# Designing an antibody Fv against a ferredoxin

The target is a ferredoxin from Planctomycetota, or possibly one domain of it. Ferredoxins are iron-sulfur proteins that carry electrons.

Target sequence: MCLLLLSFCGQSVTQAEGQLRAVVDREKCNGCETCVDICPEVFAIEDERAVVKLDPLPARLKDCAVEAAGECMAGAITTVEG

The binder is an antibody Fv with a heavy chain (HC) and a light chain (LC).

Starting design: VH: QVQLQQSGPELVRPGASVKMSCKASGYTFTSHYMHWVKQRPGQALEWIGMILPRRGRVTLNQKFRGKATLNVDKSSNTAYMQLSSLTSEDSAVYYCARGYLGLRYWGQGTTLTVSS VL: DIQMTQSPASLSASVGETVTITCRASENIFDNLTWYQQKQGKSPQLLVYNANTLAEGVPSRFSGSGSGTQFSLKINSLQPEDFGGYFCQHQYDPPATFGGGTKLEVK

Here is the predicted structure of the unmutated complex.
Amino acid sequence: MCLLLLSFCGQSVTQAEGQLRAVVDREKCNGCETCVDICPEVFAIEDERAVVKLDPLPARLKDCAVEAAGECMAGAITTVEG
Amino acid sequence: QVQLQQSGPELVRPGASVKMSCKASGYTFTSHYMHWVKQRPGQALEWIGMILPRRGRVTLNQKFRGKATLNVDKSSNTAYMQLSSLTSEDSAVYYCARGYLGLRYWGQGTTLTVSS
Amino acid sequence: DIQMTQSPASLSASVGETVTITCRASENIFDNLTWYQQKQGKSPQLLVYNANTLAEGVPSRFSGSGSGTQFSLKINSLQPEDFGGYFCQHQYDPPATFGGGTKLEVK
Repeated sequence: MCLLLLSFCGQSVTQAEGQLRAVVDREKCNGCETCVDICPEVFAIEDERAVVKLDPLPARLKDCAVEAAGECMAGAITTVEG
Repeated sequence: QVQLQQSGPELVRPGASVKMSCKASGYTFTSHYMHWVKQRPGQALEWIGMILPRRGRVTLNQKFRGKATLNVDKSSNTAYMQLSSLTSEDSAVYYCARGYLGLRYWGQGTTLTVSS
Repeated sequence: DIQMTQSPASLSASVGETVTITCRASENIFDNLTWYQQKQGKSPQLLVYNANTLAEGVPSRFSGSGSGTQFSLKINSLQPEDFGGYFCQHQYDPPATFGGGTKLEVK
């Protein structure tokens, strides 16, 4: 979440309601790499766990991030607005 | 609407191989794992494995190594499973199912009968 | 492999009764437990995912609970259409094993 906060603070973000972010729960993540397979521009593996490398999500990547979250077998990825 | 249409029933002899199909529609085929599940009559469900069509990445239950082979044809949005060296223990209904917050969409099943 | 122990294997109950089916995982799966219903001769249907979230269209008399290694499916006020098979599954770490199933029969 630190990356999103930095992005949010870096520019005037007006009308940011509904902006989508991807969040990884490191405790639940088992490193299966499903998210990287589905949405490689948003997710990477770091220290055998998924990390988010684009936050907030560019509009063009929202669908693949949502699909990656839903396909995560460990249930470690959520997408949240705001 | 998401639909998974499986190939018809198969009657085969022991020792043969069979290839069954699962044609998907109503979603982006390349972005979702396709799972395969076995169910013998009156028995529990057994997870066989899954394949991600985008990269052809297969994760297979160790019990089915050497028995099941998973493939896809992205141009036809079709997943395939081949079962080899068939025995009576392979007689079952086989389902394909697409994940997304659980196995949410299931095919109708393909019944395999290995003749005695 | 993570093993799922489901109980009971069979259960007889009357319409209007409340029943509970349980699943135990051999390792921590957090909330990664899914419940399915299967009518005889039909494909399984999703009931509950993430341990306690009802799938769309599932009646509120169904509820899931638990986390970690102990999970339950509760069916309040059984209806005639509720009789059939029930299975749990984890999807935390492959293989995504199923429980052994519960046959819910009318008494």

The site includes an acidic, partly helical surface around target Asp37, Glu67 and Glu71, and loops bearing Lys28, Met73 and Ala74. Numbering is sequential along each chain, and binder residues are marked HC or LC.

All structures and binding outcomes here are computer predictions, not measurements. Each step alters the parent, meaning the best design so far, and is compared with it.

## 1. HC Arg57Trp and LC Asp31Asn

HC Arg57, in CDR-H2, forms a salt bridge with target Asp37 and a hydrogen bond to the Cys32 backbone. LC Asp31, in CDR-L1, pairs with target Lys28.

As a result of these substitutions, predicted affinity falls. The variant has no reliable pose to inspect. Losing two charge pairs is a plausible cause, though their effects cannot be separated.

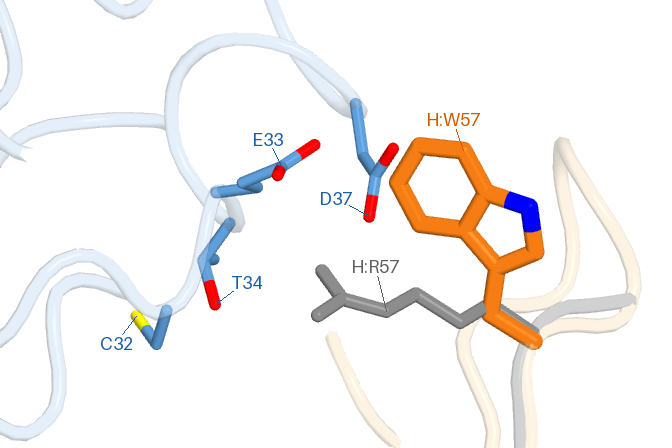
HC Arg57Trp is overlaid on the parent's pose near target Cys32 and Asp37, with the old side chain gray, the new one orange and target residues blue. Throughout, dashed lines are the polar contacts of just the one model drawn; only those that persist from model to model count as bonds in the text.

## 2. HC Tyr33Glu

HC Tyr33, in CDR-H1, rests against target Thr34, and its backbone hydrogen-bonds to Glu71.

The prediction for glutamate is weaker binding, with no dependable placement. It probably gives up ring packing while bringing negative charge near target Asp37 and Glu71.

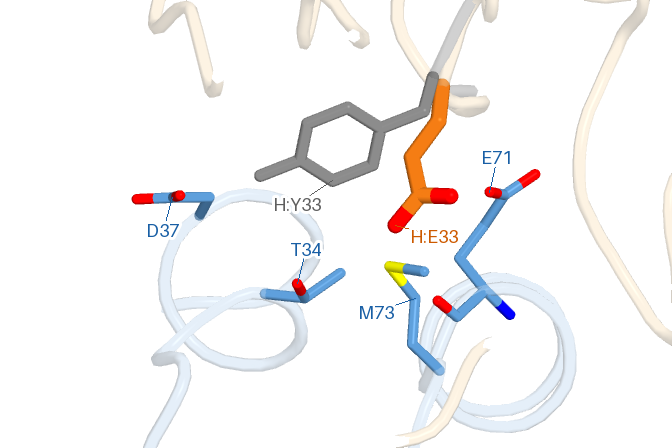
HC Tyr33Glu is overlaid on the parent's pose near target Thr34, Asp37 and Glu71.

## 3. HC His32Arg and LC Tyr92Phe

HC His32, in CDR-H1, packs against target Glu67 and Glu71 and hydrogen-bonds to the latter. LC Tyr92, in CDR-L3, touches target Ala74 and hydrogen-bonds to the Lys28 backbone and, through its own backbone, to Asn30.

Modeled together, the substitutions appear to impair binding, and the pose is uncertain. Phenylalanine lacks the hydroxyl that likely reaches Lys28, but either change could be responsible.

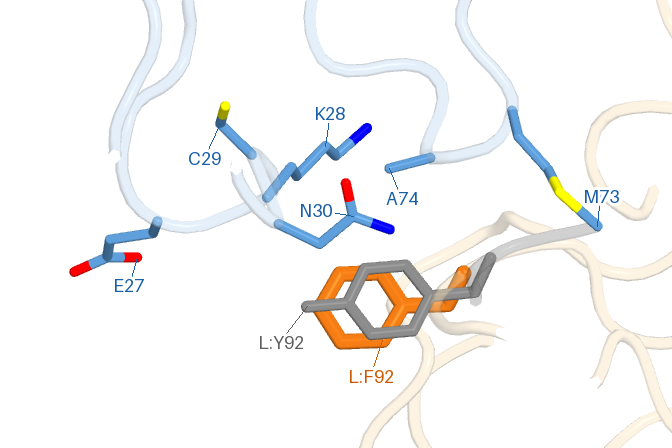
LC Tyr92Phe is shown with target Lys28, Asn30 and Ala74.

## 4. HC His32Arg

Now the histidine lying against target Glu67 and Glu71 is replaced on its own.

Where arginine is introduced, predicted affinity slips and the docking is unresolved. This substitution could therefore account for step 3 by itself. Positive charge ought to suit two glutamates, so the compact shape of histidine may matter more.

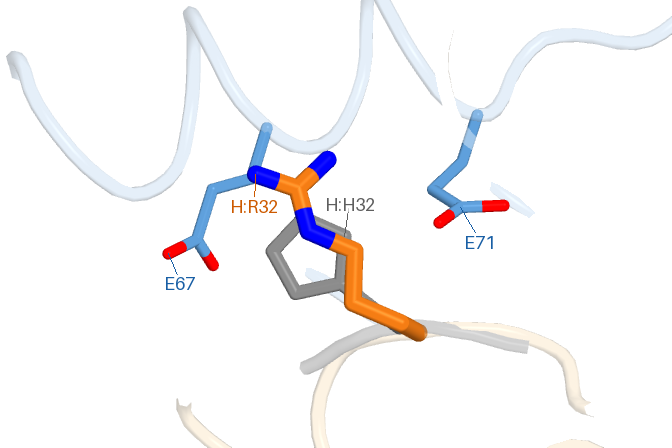
HC His32Arg is shown with target Glu67 and Glu71.

## 5. HC Leu52Arg

HC Leu52, in CDR-H2, packs against target Asp37 and Ile38.

With arginine here, the complex is expected to form less readily, and no convincing arrangement emerges. Despite the nearby aspartate, a charged group may be a poor partner for nonpolar Ile38, especially in a loop already rich in arginine.

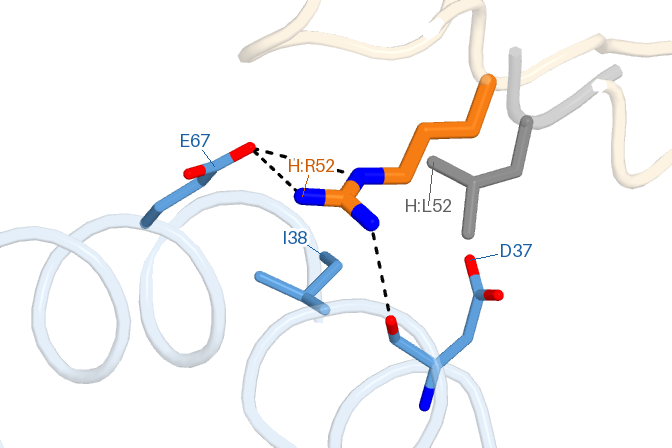
HC Leu52Arg is shown with target Asp37, Ile38 and Glu67.

## 6. HC Tyr33Asp and LC Asp93Trp

HC Tyr33 covers target Thr34, whereas LC Asp93, in CDR-L3, only grazes target Asn30.

Compared with the parent, this variant shows a predicted loss of affinity and cannot be placed reliably. As in step 2, an acid at HC 33 seems ill suited to acidic surroundings. The tryptophan's own effect is unknown.

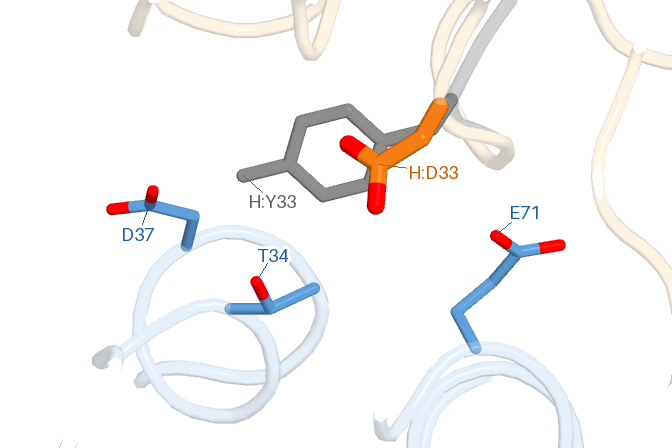
HC Tyr33Asp is shown with target Thr34, Asp37 and Glu71.

## 7. LC Phe30Glu

LC Phe30, in CDR-L1, lies against target Lys28.

The substitution costs predicted affinity and leaves the binding geometry unclear. Glutamate could in principle pair with the lysine, but a ring against its hydrocarbon stem may be worth more. Neighboring target Glu27 could also repel an acid.

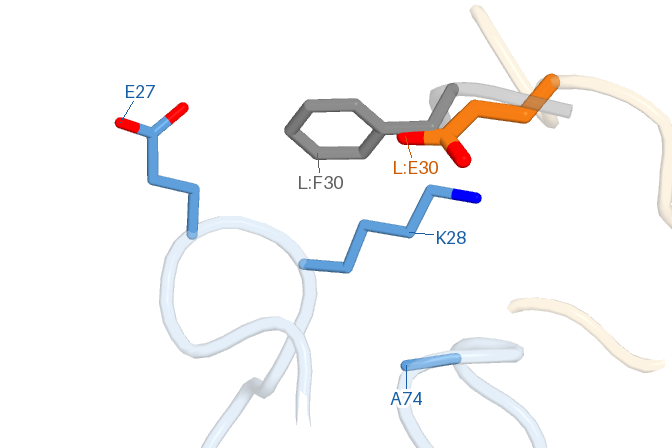
LC Phe30Glu is shown with target Glu27 and Lys28.

## 8. HC Tyr100Asn and LC Asp31Gln

HC Tyr100, in CDR-H3, spans target Val66, Glu67 and Gly70. LC Asp31 supplies the salt bridge to target Lys28.

Computed affinity goes down, with no trustworthy pose. Asparagine offers much less surface to the helix, and glutamine has no charge to offer the lysine. Either loss might explain the result.

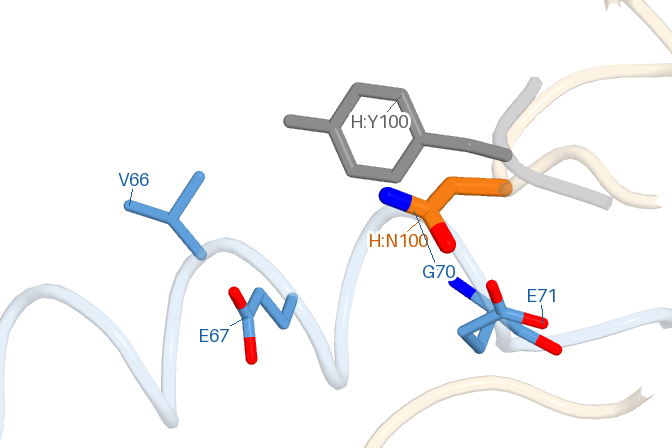
HC Tyr100Asn is overlaid on the parent's pose near target Val66, Glu67 and Gly70.

## 9. HC Arg57Leu and LC Tyr92Phe

These positions hold a salt bridge to target Asp37 and a hydrogen bond to the target Lys28 backbone, respectively.

In the model, the pair appears to weaken binding, and the Fv finds no settled position. Both replacements remove polar groups, which may leave target partners unsatisfied. Neither is isolated here.

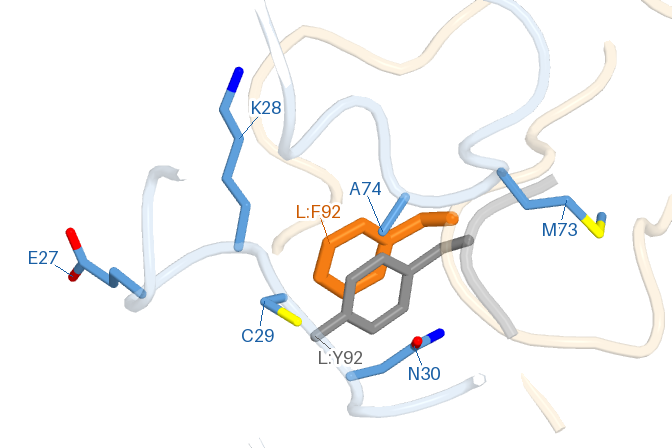
LC Tyr92Phe is shown with target Lys28, Asn30, Met73 and Ala74.

## 10. HC His32Tyr

The histidine that hydrogen-bonds to target Glu71 is exchanged for another ring.

Where tyrosine stands in, predicted affinity drops and the pose is again doubtful. Tyrosine and arginine both reach farther than histidine, suggesting that the bond to Glu71 needs a donor at a particular distance.

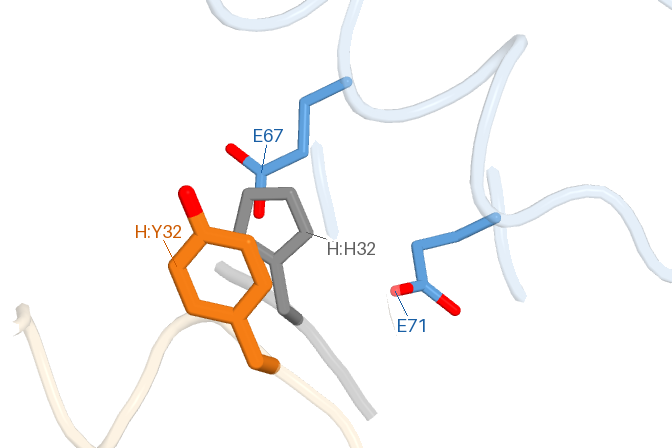
HC His32Tyr is shown with target Glu67 and Glu71.

## 11. HC Arg57Lys and LC Phe30Ser

HC Arg57 engages target Asp37 and the Cys32 backbone, while LC Phe30 shelters target Lys28.

With both substitutions, the complex is expected to form less readily, and its structure is uncertain. Lysine keeps the charge but lacks arginine's broad array of hydrogen-bond donors. Removal of the LC ring could equally be the cause, as step 7 suggests. The starting design remains the parent.

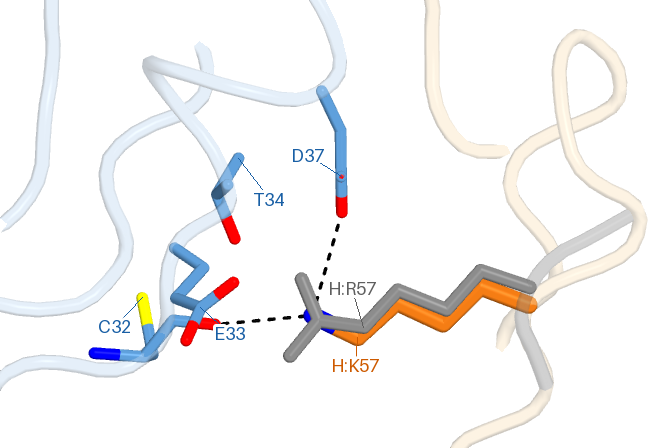
HC Arg57Lys is shown with target Cys32, Thr34 and Asp37.

## 12. HC Leu101Tyr

HC Leu101, in CDR-H3, touches target Gly70, and their backbones share a hydrogen bond.

Relative to the parent, the tyrosine variant shows a predicted gain in affinity and is carried forward. It keeps both contacts and extends onto target Ala69. Alanine and glycine leave the helix surface open, which probably suits a broad, flat ring. The gain comes although HC Ser31 loses a hydrogen bond to target Glu67 and HC Leu52 loses contact with Ile38.

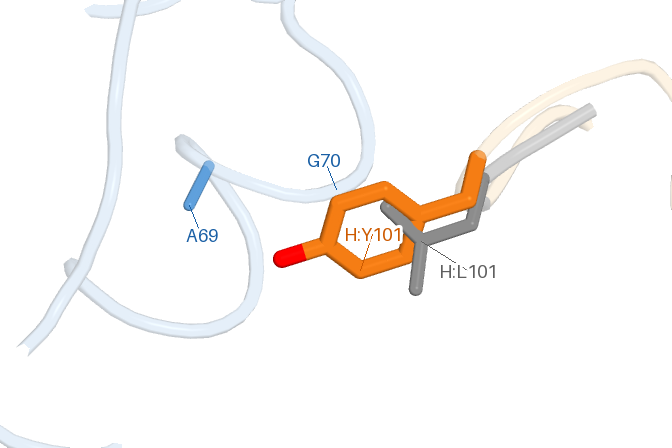
HC Leu101Tyr is shown with target Ala69 and Gly70.

## 13. LC Phe30Tyr and LC Asn32Val

In the new parent, LC Phe30 contacts target Glu27 and Lys28. LC Asn32, also in CDR-L1, touches target Ala74 and hydrogen-bonds to its backbone.

Predicted affinity is neither gained nor lost, so the parent stays. Tyrosine preserves the ring's contacts, and valine still touches Ala74 without the hydrogen bond. That bond may be dispensable, although the two effects could offset each other.

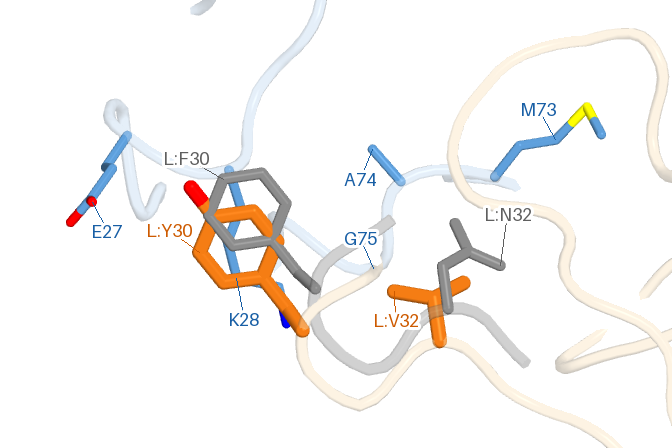
LC Phe30Tyr and LC Asn32Val are shown with target Glu27, Lys28 and Ala74.

## 14. HC Tyr33Phe

In this parent, HC Tyr33 packs on target Thr34 and hydrogen-bonds to Asp37.

Computed affinity is about level, and tyrosine is retained. Phenylalanine keeps the Thr34 contact, loses the Asp37 bond and makes a backbone hydrogen bond to Glu71. Nearby, HC Arg57 gains a bond to target Thr34, while HC His32 leaves Glu67. Together with steps 2 and 6, this suggests that the ring matters more than its hydroxyl.

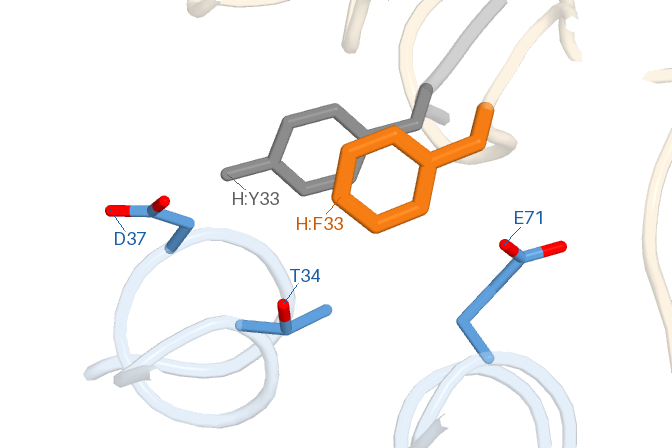
HC Tyr33Phe is shown with target Thr34, Asp37 and Glu71.

## 15. HC Arg55Tyr and HC Gly99Lys

HC Arg55, in CDR-H2, forms a salt bridge with target Asp37. HC Gly99, in CDR-H3, scarcely reaches target Glu71.

Modeled together, these substitutions appear to enhance binding, and both enter the parent. HC Tyr55 packs against Asp37, while HC Lys99 contacts Glu71 and Met73 and hydrogen-bonds to the Cys72 backbone. LC Asn32 and LC Gln91 lose their packing on target Ala74 and Met73, respectively.

Lysine may fill empty space beside an acidic residue, and HC Arg57 may make a second salt bridge to Asp37 unnecessary. The gain cannot be assigned to either substitution alone.

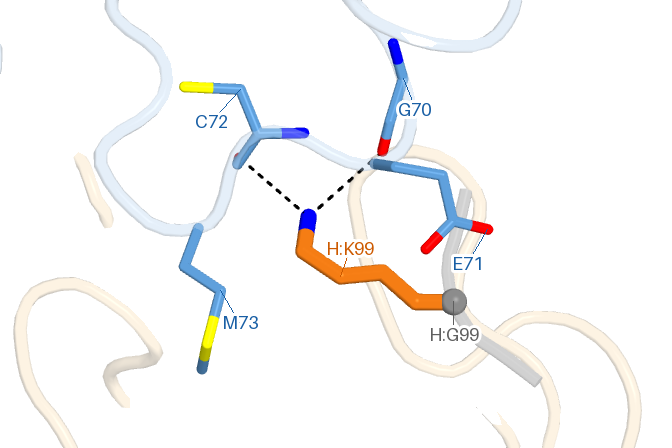
HC Gly99Lys is shown with target Glu71, Cys72 and Met73.

## 16. HC Leu52Phe

HC Leu52 now touches only target Asp37.

Where phenylalanine replaces it, predicted affinity climbs, and the substitution is kept. The ring contacts Asp37 and regains Ile38, while HC Tyr33 adds packing on Asp37 and a backbone hydrogen bond to Glu71. Given arginine's result in step 5, this position seems to favor nonpolar bulk.

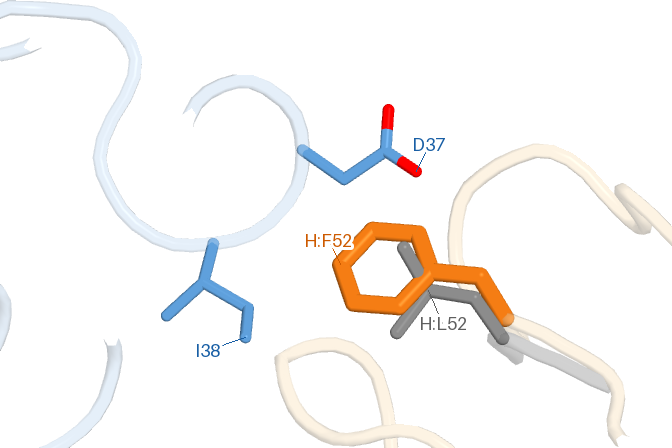
HC Leu52Phe is shown with target Asp37 and Ile38.

## What this target asks of a binder

The best design combines HC Leu52Phe, Arg55Tyr, Gly99Lys and Leu101Tyr with an unchanged LC. It is predicted to bind far better than the start, with moderate confidence in its interface.

Final design: VH: QVQLQQSGPELVRPGASVKMSCKASGYTFTSHYMHWVKQRPGQALEWIGMIFPRYGRVTLNQKFRGKATLNVDKSSNTAYMQLSSLTSEDSAVYYCARKYYGLRYWGQGTTLTVSS VL: DIQMTQSPASLSASVGETVTITCRASENIFDNLTWYQQKQGKSPQLLVYNANTLAEGVPSRFSGSGSGTQFSLKINSLQPEDFGGYFCQHQYDPPATFGGGTKLEVK

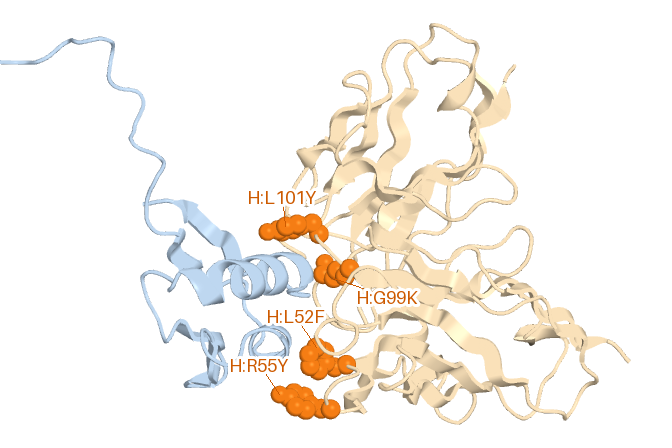
The final complex shows the target in pale blue, the binder in pale orange and the substituted side chains as orange spheres.

The predictions favor aromatic rings on both target helices: HC 33 against Thr34, HC 52 against Asp37 and Ile38, and HC 101 over Ala69 and Gly70. HC Tyr55 and Tyr100 extend this coverage, and LC 30 favors a ring beside target Lys28.

Polar groups seem to need precise placement. Histidine is preferred at HC 32, facing target Glu71. The final model pairs HC Arg57 with target Asp37, HC Arg98 with Glu67 and LC Asp31 with Lys28, while LC Tyr92 bonds to the Lys28 backbone. HC Lys99, HC Met50, LC Gln91 and LC Pro94 surround target Met73. None of these last two groups is tested singly, so their individual importance is less certain.

The predictions disfavor acids at HC 33 and LC 30, arginine at HC 52, and arginine or tyrosine at HC 32. On this acidic surface, they favor close packing around existing charge pairs over adding charge wherever an opposite charge lies nearby.